# Shaping a minibinder against a gamma-glutamylcyclotransferase family protein

Our target, a gamma-glutamylcyclotransferase family protein from Hyphomicrobiales, has this sequence: MHLVFAFGTLKRGFALHDRGLGGARFLGACRIVKRMPMLVAGPWFAPMMLDRPGEGFRVKGELYQVDDARLLVLDRLESVGEPGNFRIVLDVELVGAGELRRAFAFVKAPELAKPAHSGYLEDYQDRRFVPPERR

We start from this helical minibinder of 91 residues: SKTDKLMKEIEKYLGVIPEEIQKKIEEVKKIKDLSEKVKLLKKVMGGLYEELKKRVDSSNEEIEEFEELRRLVTAYLFEVMREEAEEEARQ

Predicted complex (target, then binder):
Amino acid sequence: MHLVFAFGTLKRGFALHDRGLGGARFLGACRIVKRMPMLVAGPWFAPMMLDRPGEGFRVKGELYQVDDARLLVLDRLESVGEPGNFRIVLDVELVGAGELRRAFAFVKAPELAKPAHSGYLEDYQDRRFVPPERR
Amino acid sequence: SKTDKLMKEIEKYLGVIPEEIQKKIEEVKKIKDLSEKVKLLKKVMGGLYEELKKRVDSSNEEIEEFEELRRLVTAYLFEVMREEAEEEARQ
């Protein structure tokens, strides 16, 4: 079993949640411990958390528990293996008791964040994302 | 060159990955054909993704060193891809 931090389209109520995390166990709302840049970027208005720790905000999101099979689905949805698309390990702090957990997160190389459609964000709420089937 | 500078930085962190992956990075240095260099670098990136699964319980220091290496290899890959595109534009 693995922990996954969802900050963008994988969050509940966003475009890729059902495909990626449907049926996965929700563990709570959380924030990353270290600051990271996150913004809406690219031709499809994707939320991108950039692999440049120390800038931006303690990004808000959700923590889920997934099995090995689900992690592979997430890797495909997040294009892990294409240049500049990564699954990394980071610490998150759960809302409430402040419990720290170590989780996977999906980040992108800064080179992929073009064009930018926002400044750095703490909380992804944009709704312009164009899912693959509508491109 | 920018790739030479990046490789010098990469070499500072080679000790945090398995010898098999280290050998592939050394092989990258010897490849002259940019398309083949990109192909091998993508295999290196695949190996690094598999290593991350094993490191989820490692110390914060070890994780940071691994992530810095991955960032450097990524920057190197993008620079080689940029050089490849420039070479193709010149025909």

The site centres on the target's strand residues Phe86, Arg87, Ile88 and Val89, with Arg102 and Phe104 nearby. Around them lie loops bearing Lys34, Asp51, Pro53 and Pro83. The binder faces this surface with its third and fourth helices and the loop between them.

Every structure here is computed, and every binding outcome is inferred from those structures without measurement. We compare each variant with the incumbent, the best design so far.

## The connecting loop and its flanking helices

We begin with aspartate 57 to glutamine and threonine 74 to methionine. The binder's Asp57, in the loop, grazes the target's Arg102, while Thr74, on helix 4, rests against the target's Phe86. Should the binder carry both changes, its predicted affinity will fall steeply. The variant cannot be placed reliably on the target. Methionine may be too long for the space beside Phe86, but we cannot separate the two effects.

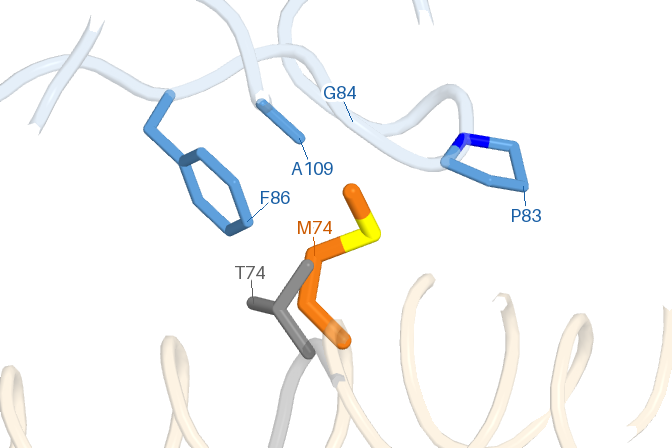
Threonine 74 to methionine near the target's Pro83, Gly84, Phe86 and Ala109, with the old side chain gray, the new one orange and target residues blue. These views use one predicted model apiece and draw its polar contacts as dashes; the text follows the consensus of the predictions, so the two can differ.

Now take valine 56 to proline and arginine 71 to phenylalanine. The binder's Val56 lies against the target's Val89 and Phe104 and makes a backbone hydrogen bond to Arg102. Its Arg71, on helix 4, leans on the target's Asp51 and Pro53, forming a salt bridge with the aspartate. The computed verdict is greatly reduced binding, and no trustworthy arrangement emerges. Proline constrains the backbone and phenylalanine cannot form a salt bridge, so either could be responsible.

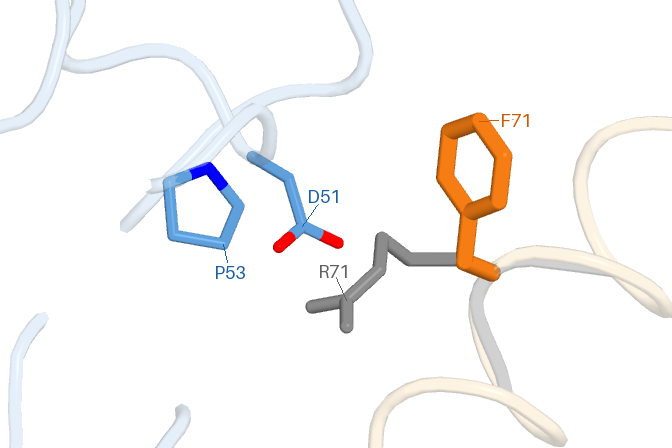
Arginine 71 to phenylalanine beside the target's Asp51 and Pro53, with the variant laid onto the earlier design's pose.

On helix 3, lysine 42 to glutamate replaces a side chain that sits against the target's Pro83. The prediction is a large regression from the incumbent. Again the binder's placement is uncertain. Lysine's long hydrocarbon stem may suit the proline ring better than a shorter side chain with a polar end.

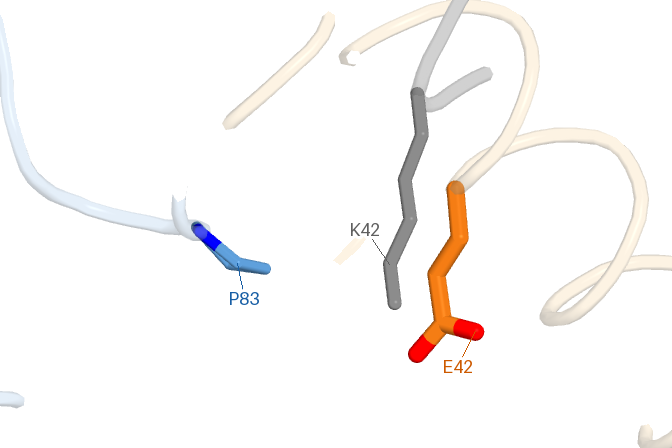
Lysine 42 to glutamate, with the target's Pro83.

## Facing Arg87 and Arg102

Next come lysine 53 to aspartate and serine 58 to alanine. The binder's Lys53, on helix 3, lies against the target's Arg87, positive beside positive. Ser58, in the loop, hydrogen-bonds through its backbone to the target's Arg102. The predicted hold on the target becomes far tighter, and this variant is our new incumbent. Asp53 forms a salt bridge with Arg87, Ala58 keeps the backbone bond, and the binder's Lys42 eases away from Pro83. Turning repulsion into attraction is a plausible explanation, although the alanine may also contribute.

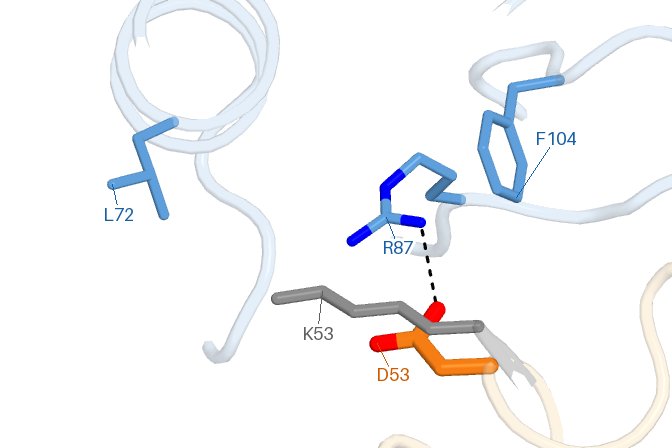
Lysine 53 to aspartate among the target's Leu72, Arg87 and Phe104.

With both changes in place, consider aspartate 57 to serine, at the loop position that only skims the target's Arg102. This is likely a wash for binding, so the incumbent stays. Serine skims Arg102 just as lightly, suggesting that the acid contributes little. Suspicion for our opening result shifts toward Met74, though Gln57 is never tested alone.

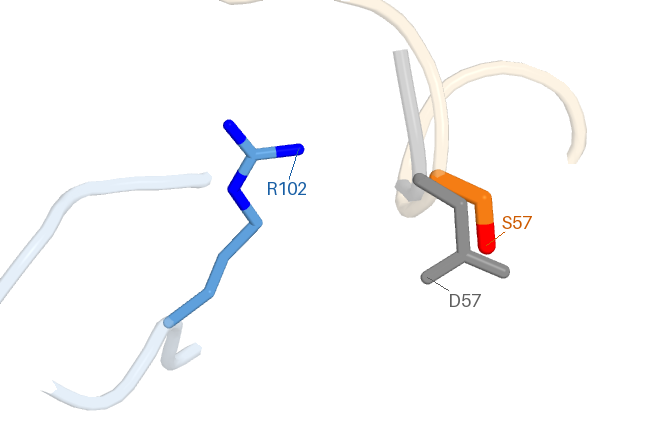
Aspartate 57 to serine, with the target's Arg102.

## Along helices 3 and 4

Arginine 70 to isoleucine alters a helix 4 residue that forms a salt bridge with the target's Asp51 and lies against Phe86. With this change, modelled affinity falls. Ile70 makes no lasting contact with the target, and the binder sits differently. A short, branched side chain probably cannot reproduce the way arginine fits between these partners.

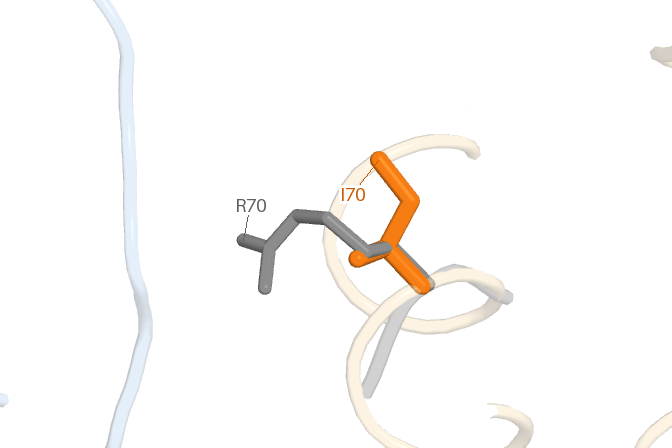
Arginine 70 to isoleucine, with the old binder laid onto the new pose and no target residue close enough to draw.

Back on helix 3, aspartate 53 to arginine replaces the partner in the salt bridge to the target's Arg87. Should the binder carry it, its expected affinity will drop sharply. Arg53 only brushes Arg87, and the salt bridge is gone. Since Ala58 is still present, this comparison isolates position 53 and supports the inference that a negative charge suits it.

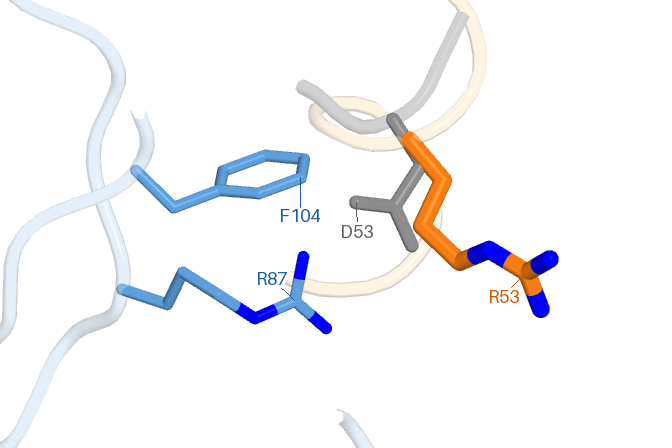
Aspartate 53 to arginine near the target's Arg87 and Phe104.

Lysine 42 to asparagine revisits a residue that now has only a glancing contact with the target's Pro83. The predicted verdict is much reduced binding. Asparagine makes the same faint contact, so the contacts do not explain the loss. As with glutamate, lysine's long stem may be missed, perhaps within the binder itself.

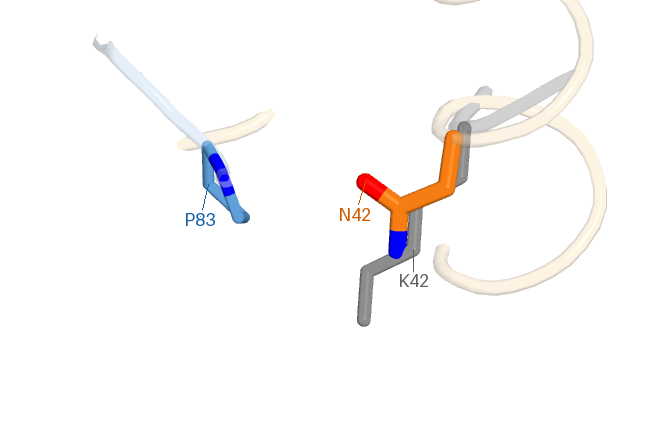
Lysine 42 to asparagine, with the target's Pro83.

We now pair tyrosine 49 to tryptophan with arginine 71 to isoleucine. The binder's Tyr49, on helix 3, nestles against the target's Val80, Gly81 and Phe86 and hydrogen-bonds to the backbone of Asn85. Arg71 engages the target's Asp51 and Pro53. Against the incumbent, this is a large predicted regression, with no dependable model of the complex. Tryptophan adds bulk and lacks the hydroxyl, while isoleucine gives up the charge, and either might unseat the binder.

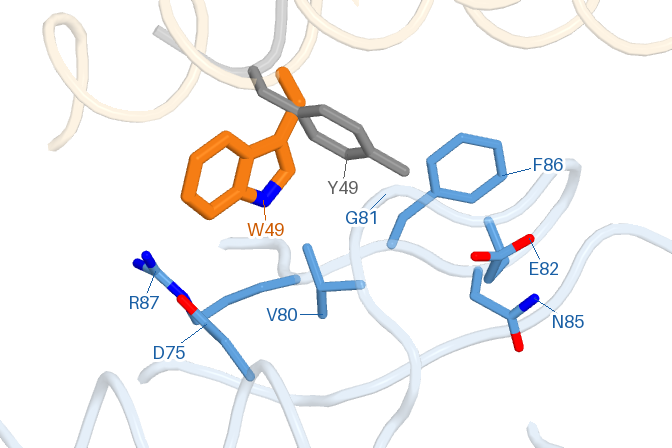
Tyrosine 49 to tryptophan amid the target's Asp75, Val80, Gly81, Glu82, Asn85, Phe86 and Arg87.

Near the end of helix 4, glutamate 88 to lysine changes a binder residue that has no persistent contact with the target. The computed hold is looser. Lysine makes no persistent contact either, so the interface offers no direct explanation. Reversing the charge might affect the helix or longer-range electrostatics.

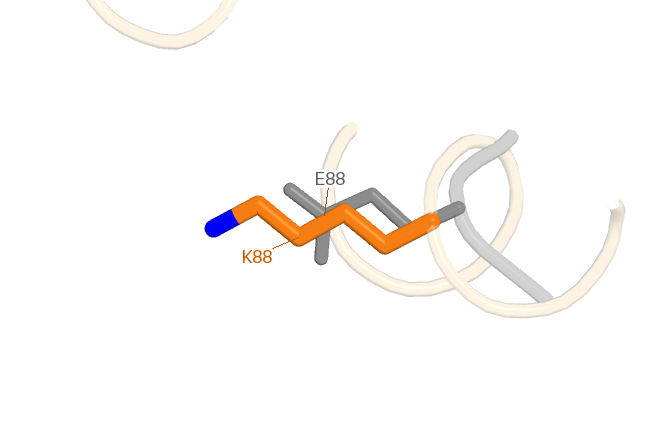
Glutamate 88 to lysine, with no target residue near enough to draw.

Then comes glutamate 67 to glutamine, also on helix 4. The binder's Glu67 lies against the target's Ile88 and close to the like charge of Asp51. This is likely an improvement in binding, and the variant becomes the incumbent, so Gln67 is carried forward. Glutamine hydrogen-bonds to the backbone of the target's Val89. It probably helps by shedding the repulsion and offering an amide that can donate a hydrogen bond, with almost no change in size.

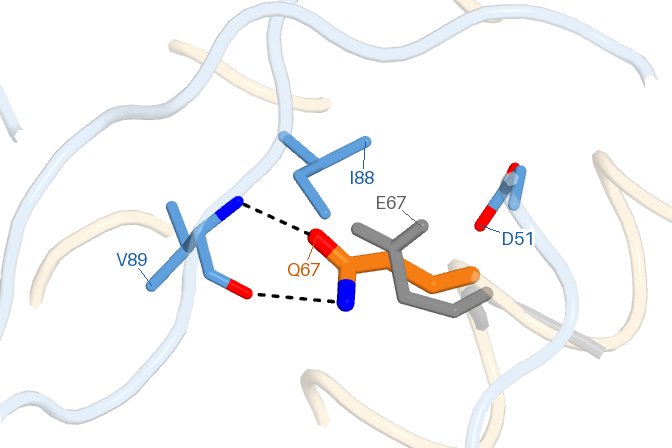
Glutamate 67 to glutamine beside the target's Asp51, Ile88 and Val89.

## From the Pro83 loop to the strands and Asp51

Phenylalanine 78 to valine shrinks a helix 4 residue whose ring lies across the target's Pro83, Gly84, Glu111 and Leu112. Modified this way, the binder loses much of its predicted affinity. Val78 reaches only Pro83, and the interface shifts. The binder's Tyr49 gains contacts with Arg87 and its Met81 meets Pro83, but Arg70 loses Asp51 and Phe86, and Arg71 leaves Pro53. The broad ring seems to anchor this end of the helix.

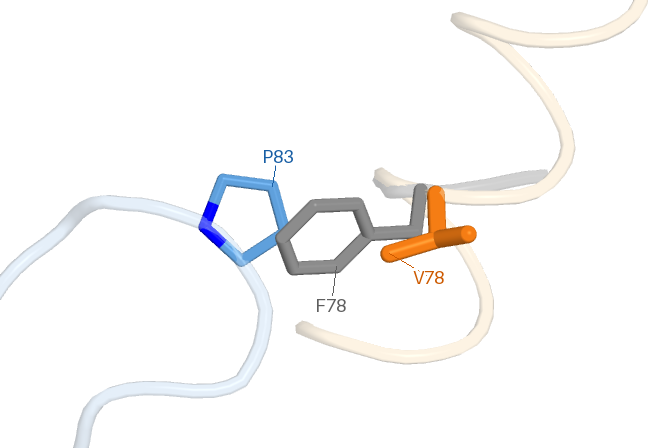
Phenylalanine 78 to valine near the target's Pro83, with the old binder laid onto the new pose.

Now we combine lysine 42 to methionine with asparagine 60 to histidine. The binder's Lys42 grazes the target's Pro83, and Asn60, at the start of helix 4, hydrogen-bonds to the target's Arg102. Should the binder carry both, its modelled affinity will hold about steady, and we keep the incumbent. Met42 settles against Pro83, His60 only brushes Asp91 and Arg102, and the binder's Arg70 loses its salt bridge to Asp51. Gains and losses may cancel. The result fits a preference for a long hydrocarbon stretch at position 42 without proving it.

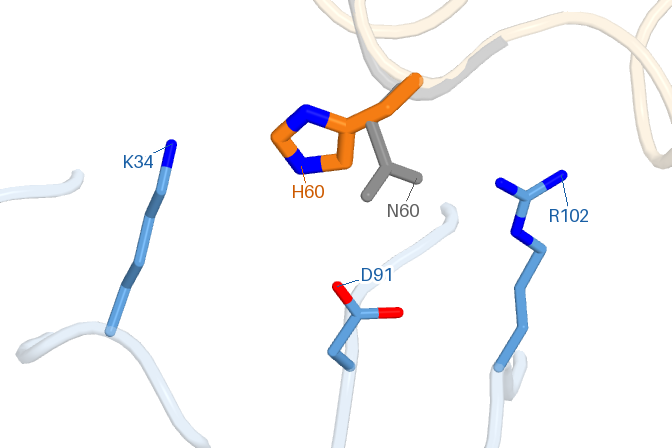
Asparagine 60 to histidine near the target's Lys34, Asp91 and Arg102.

Isoleucine 63 to aspartate changes a helix 4 residue tucked against the target's Val89 and Arg102. The computed verdict is greatly reduced binding, and the variant finds no convincing position on the target. Although an arginine is close, this spot probably needs a nonpolar side chain, since burying a charge beside valine is costly.

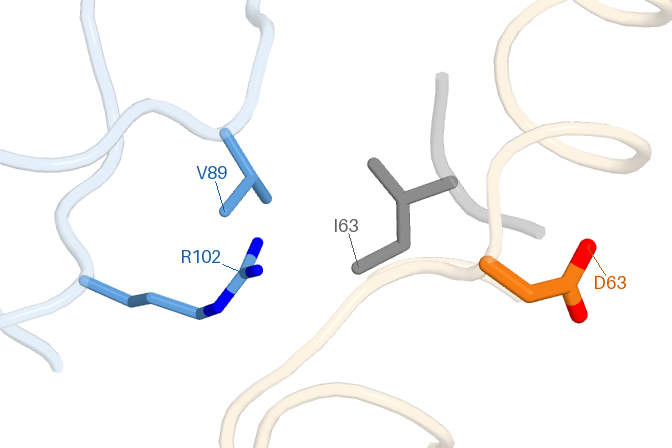
Isoleucine 63 to aspartate, with the target's Val89 and Arg102.

Arginine 70 to lysine returns us to the binder residue spanning the target's Asp51 and Phe86. The prediction is a large regression from the incumbent. Yet Lys70 keeps both the salt bridge and the contact with Phe86, so the contacts do not account for it. Taken with the isoleucine variant, this suggests that arginine's length and flat guanidinium group matter beyond its charge.

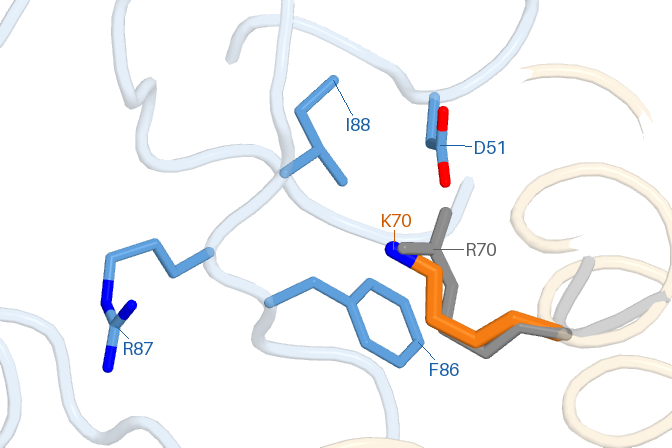
Arginine 70 to lysine among the target's Asp51, Phe86, Arg87 and Ile88.

Consider glutamate 64 to aspartate together with arginine 71 to histidine, both on helix 4. The binder's Glu64 lightly touches the target's Lys34, while Arg71 holds its salt bridge with Asp51 and rests on Pro53. The expected hold is far looser. Asp64 gains a salt bridge with Lys34, but His71 merely grazes Asp51. The lost arginine contacts may outweigh the new pairing, though neither change is tested alone.

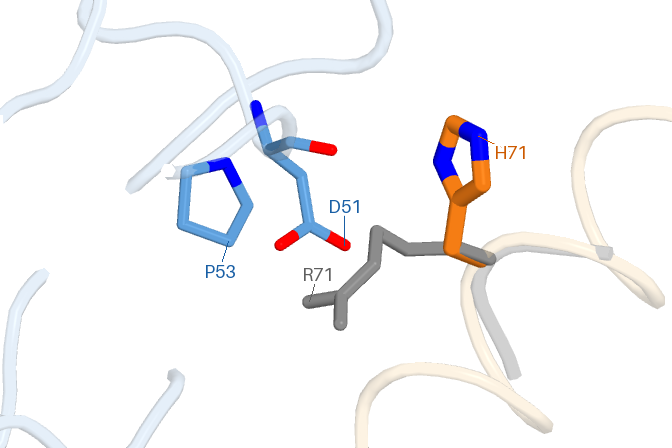
Arginine 71 to histidine beside the target's Asp51 and Pro53.

## The whole interface

The best design overall carries lysine 53 to aspartate, serine 58 to alanine and glutamate 67 to glutamine. It is predicted to bind far better than the starting design, and its interface is modelled with confidence.

Here is its sequence: SKTDKLMKEIEKYLGVIPEEIQKKIEEVKKIKDLSEKVKLLKKVMGGLYEELDKRVDASNEEIEEFQELRRLVTAYLFEVMREEAEEEARQ

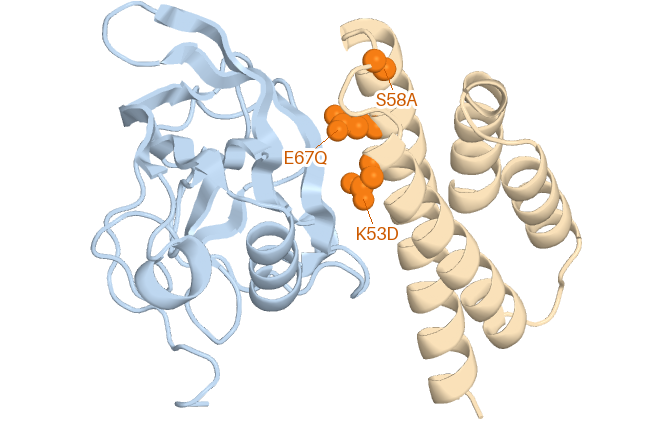
The whole final complex, with the target pale blue, the binder pale orange and the side chains that differ from the start shown as orange spheres.

So what does this target want? The predictions favor charges matched to its own: aspartate at binder position 53 facing Arg87, neutral glutamine at 67 near Asp51 and the Val89 backbone, and arginine specifically at 70. Arginine at 71 also appears worth keeping, since every variant replacing it fares far worse, though always alongside another change.

They also favor a large aromatic ring at 78 over the target's Pro83 and Leu112, and a nonpolar side chain at 63 against Val89. With less direct support, the binder's Met45 and Thr74 cover Phe86, its Leu52 covers Ile88 and Val89, and its Tyr49 now hydrogen-bonds to Asp75 and Arg87. Backbone bonds from Val56 and Ala58, with a hydrogen bond from Asn60, hold the target's Arg102, while position 57 tolerates serine.

The predictions argue against a positive charge at 53, an acid at 63 or 67, a small side chain at 78, and glutamate or asparagine at 42. They also counsel care with seemingly harmless changes, since lysine at either 70 or the outlying position 88 weakens computed binding.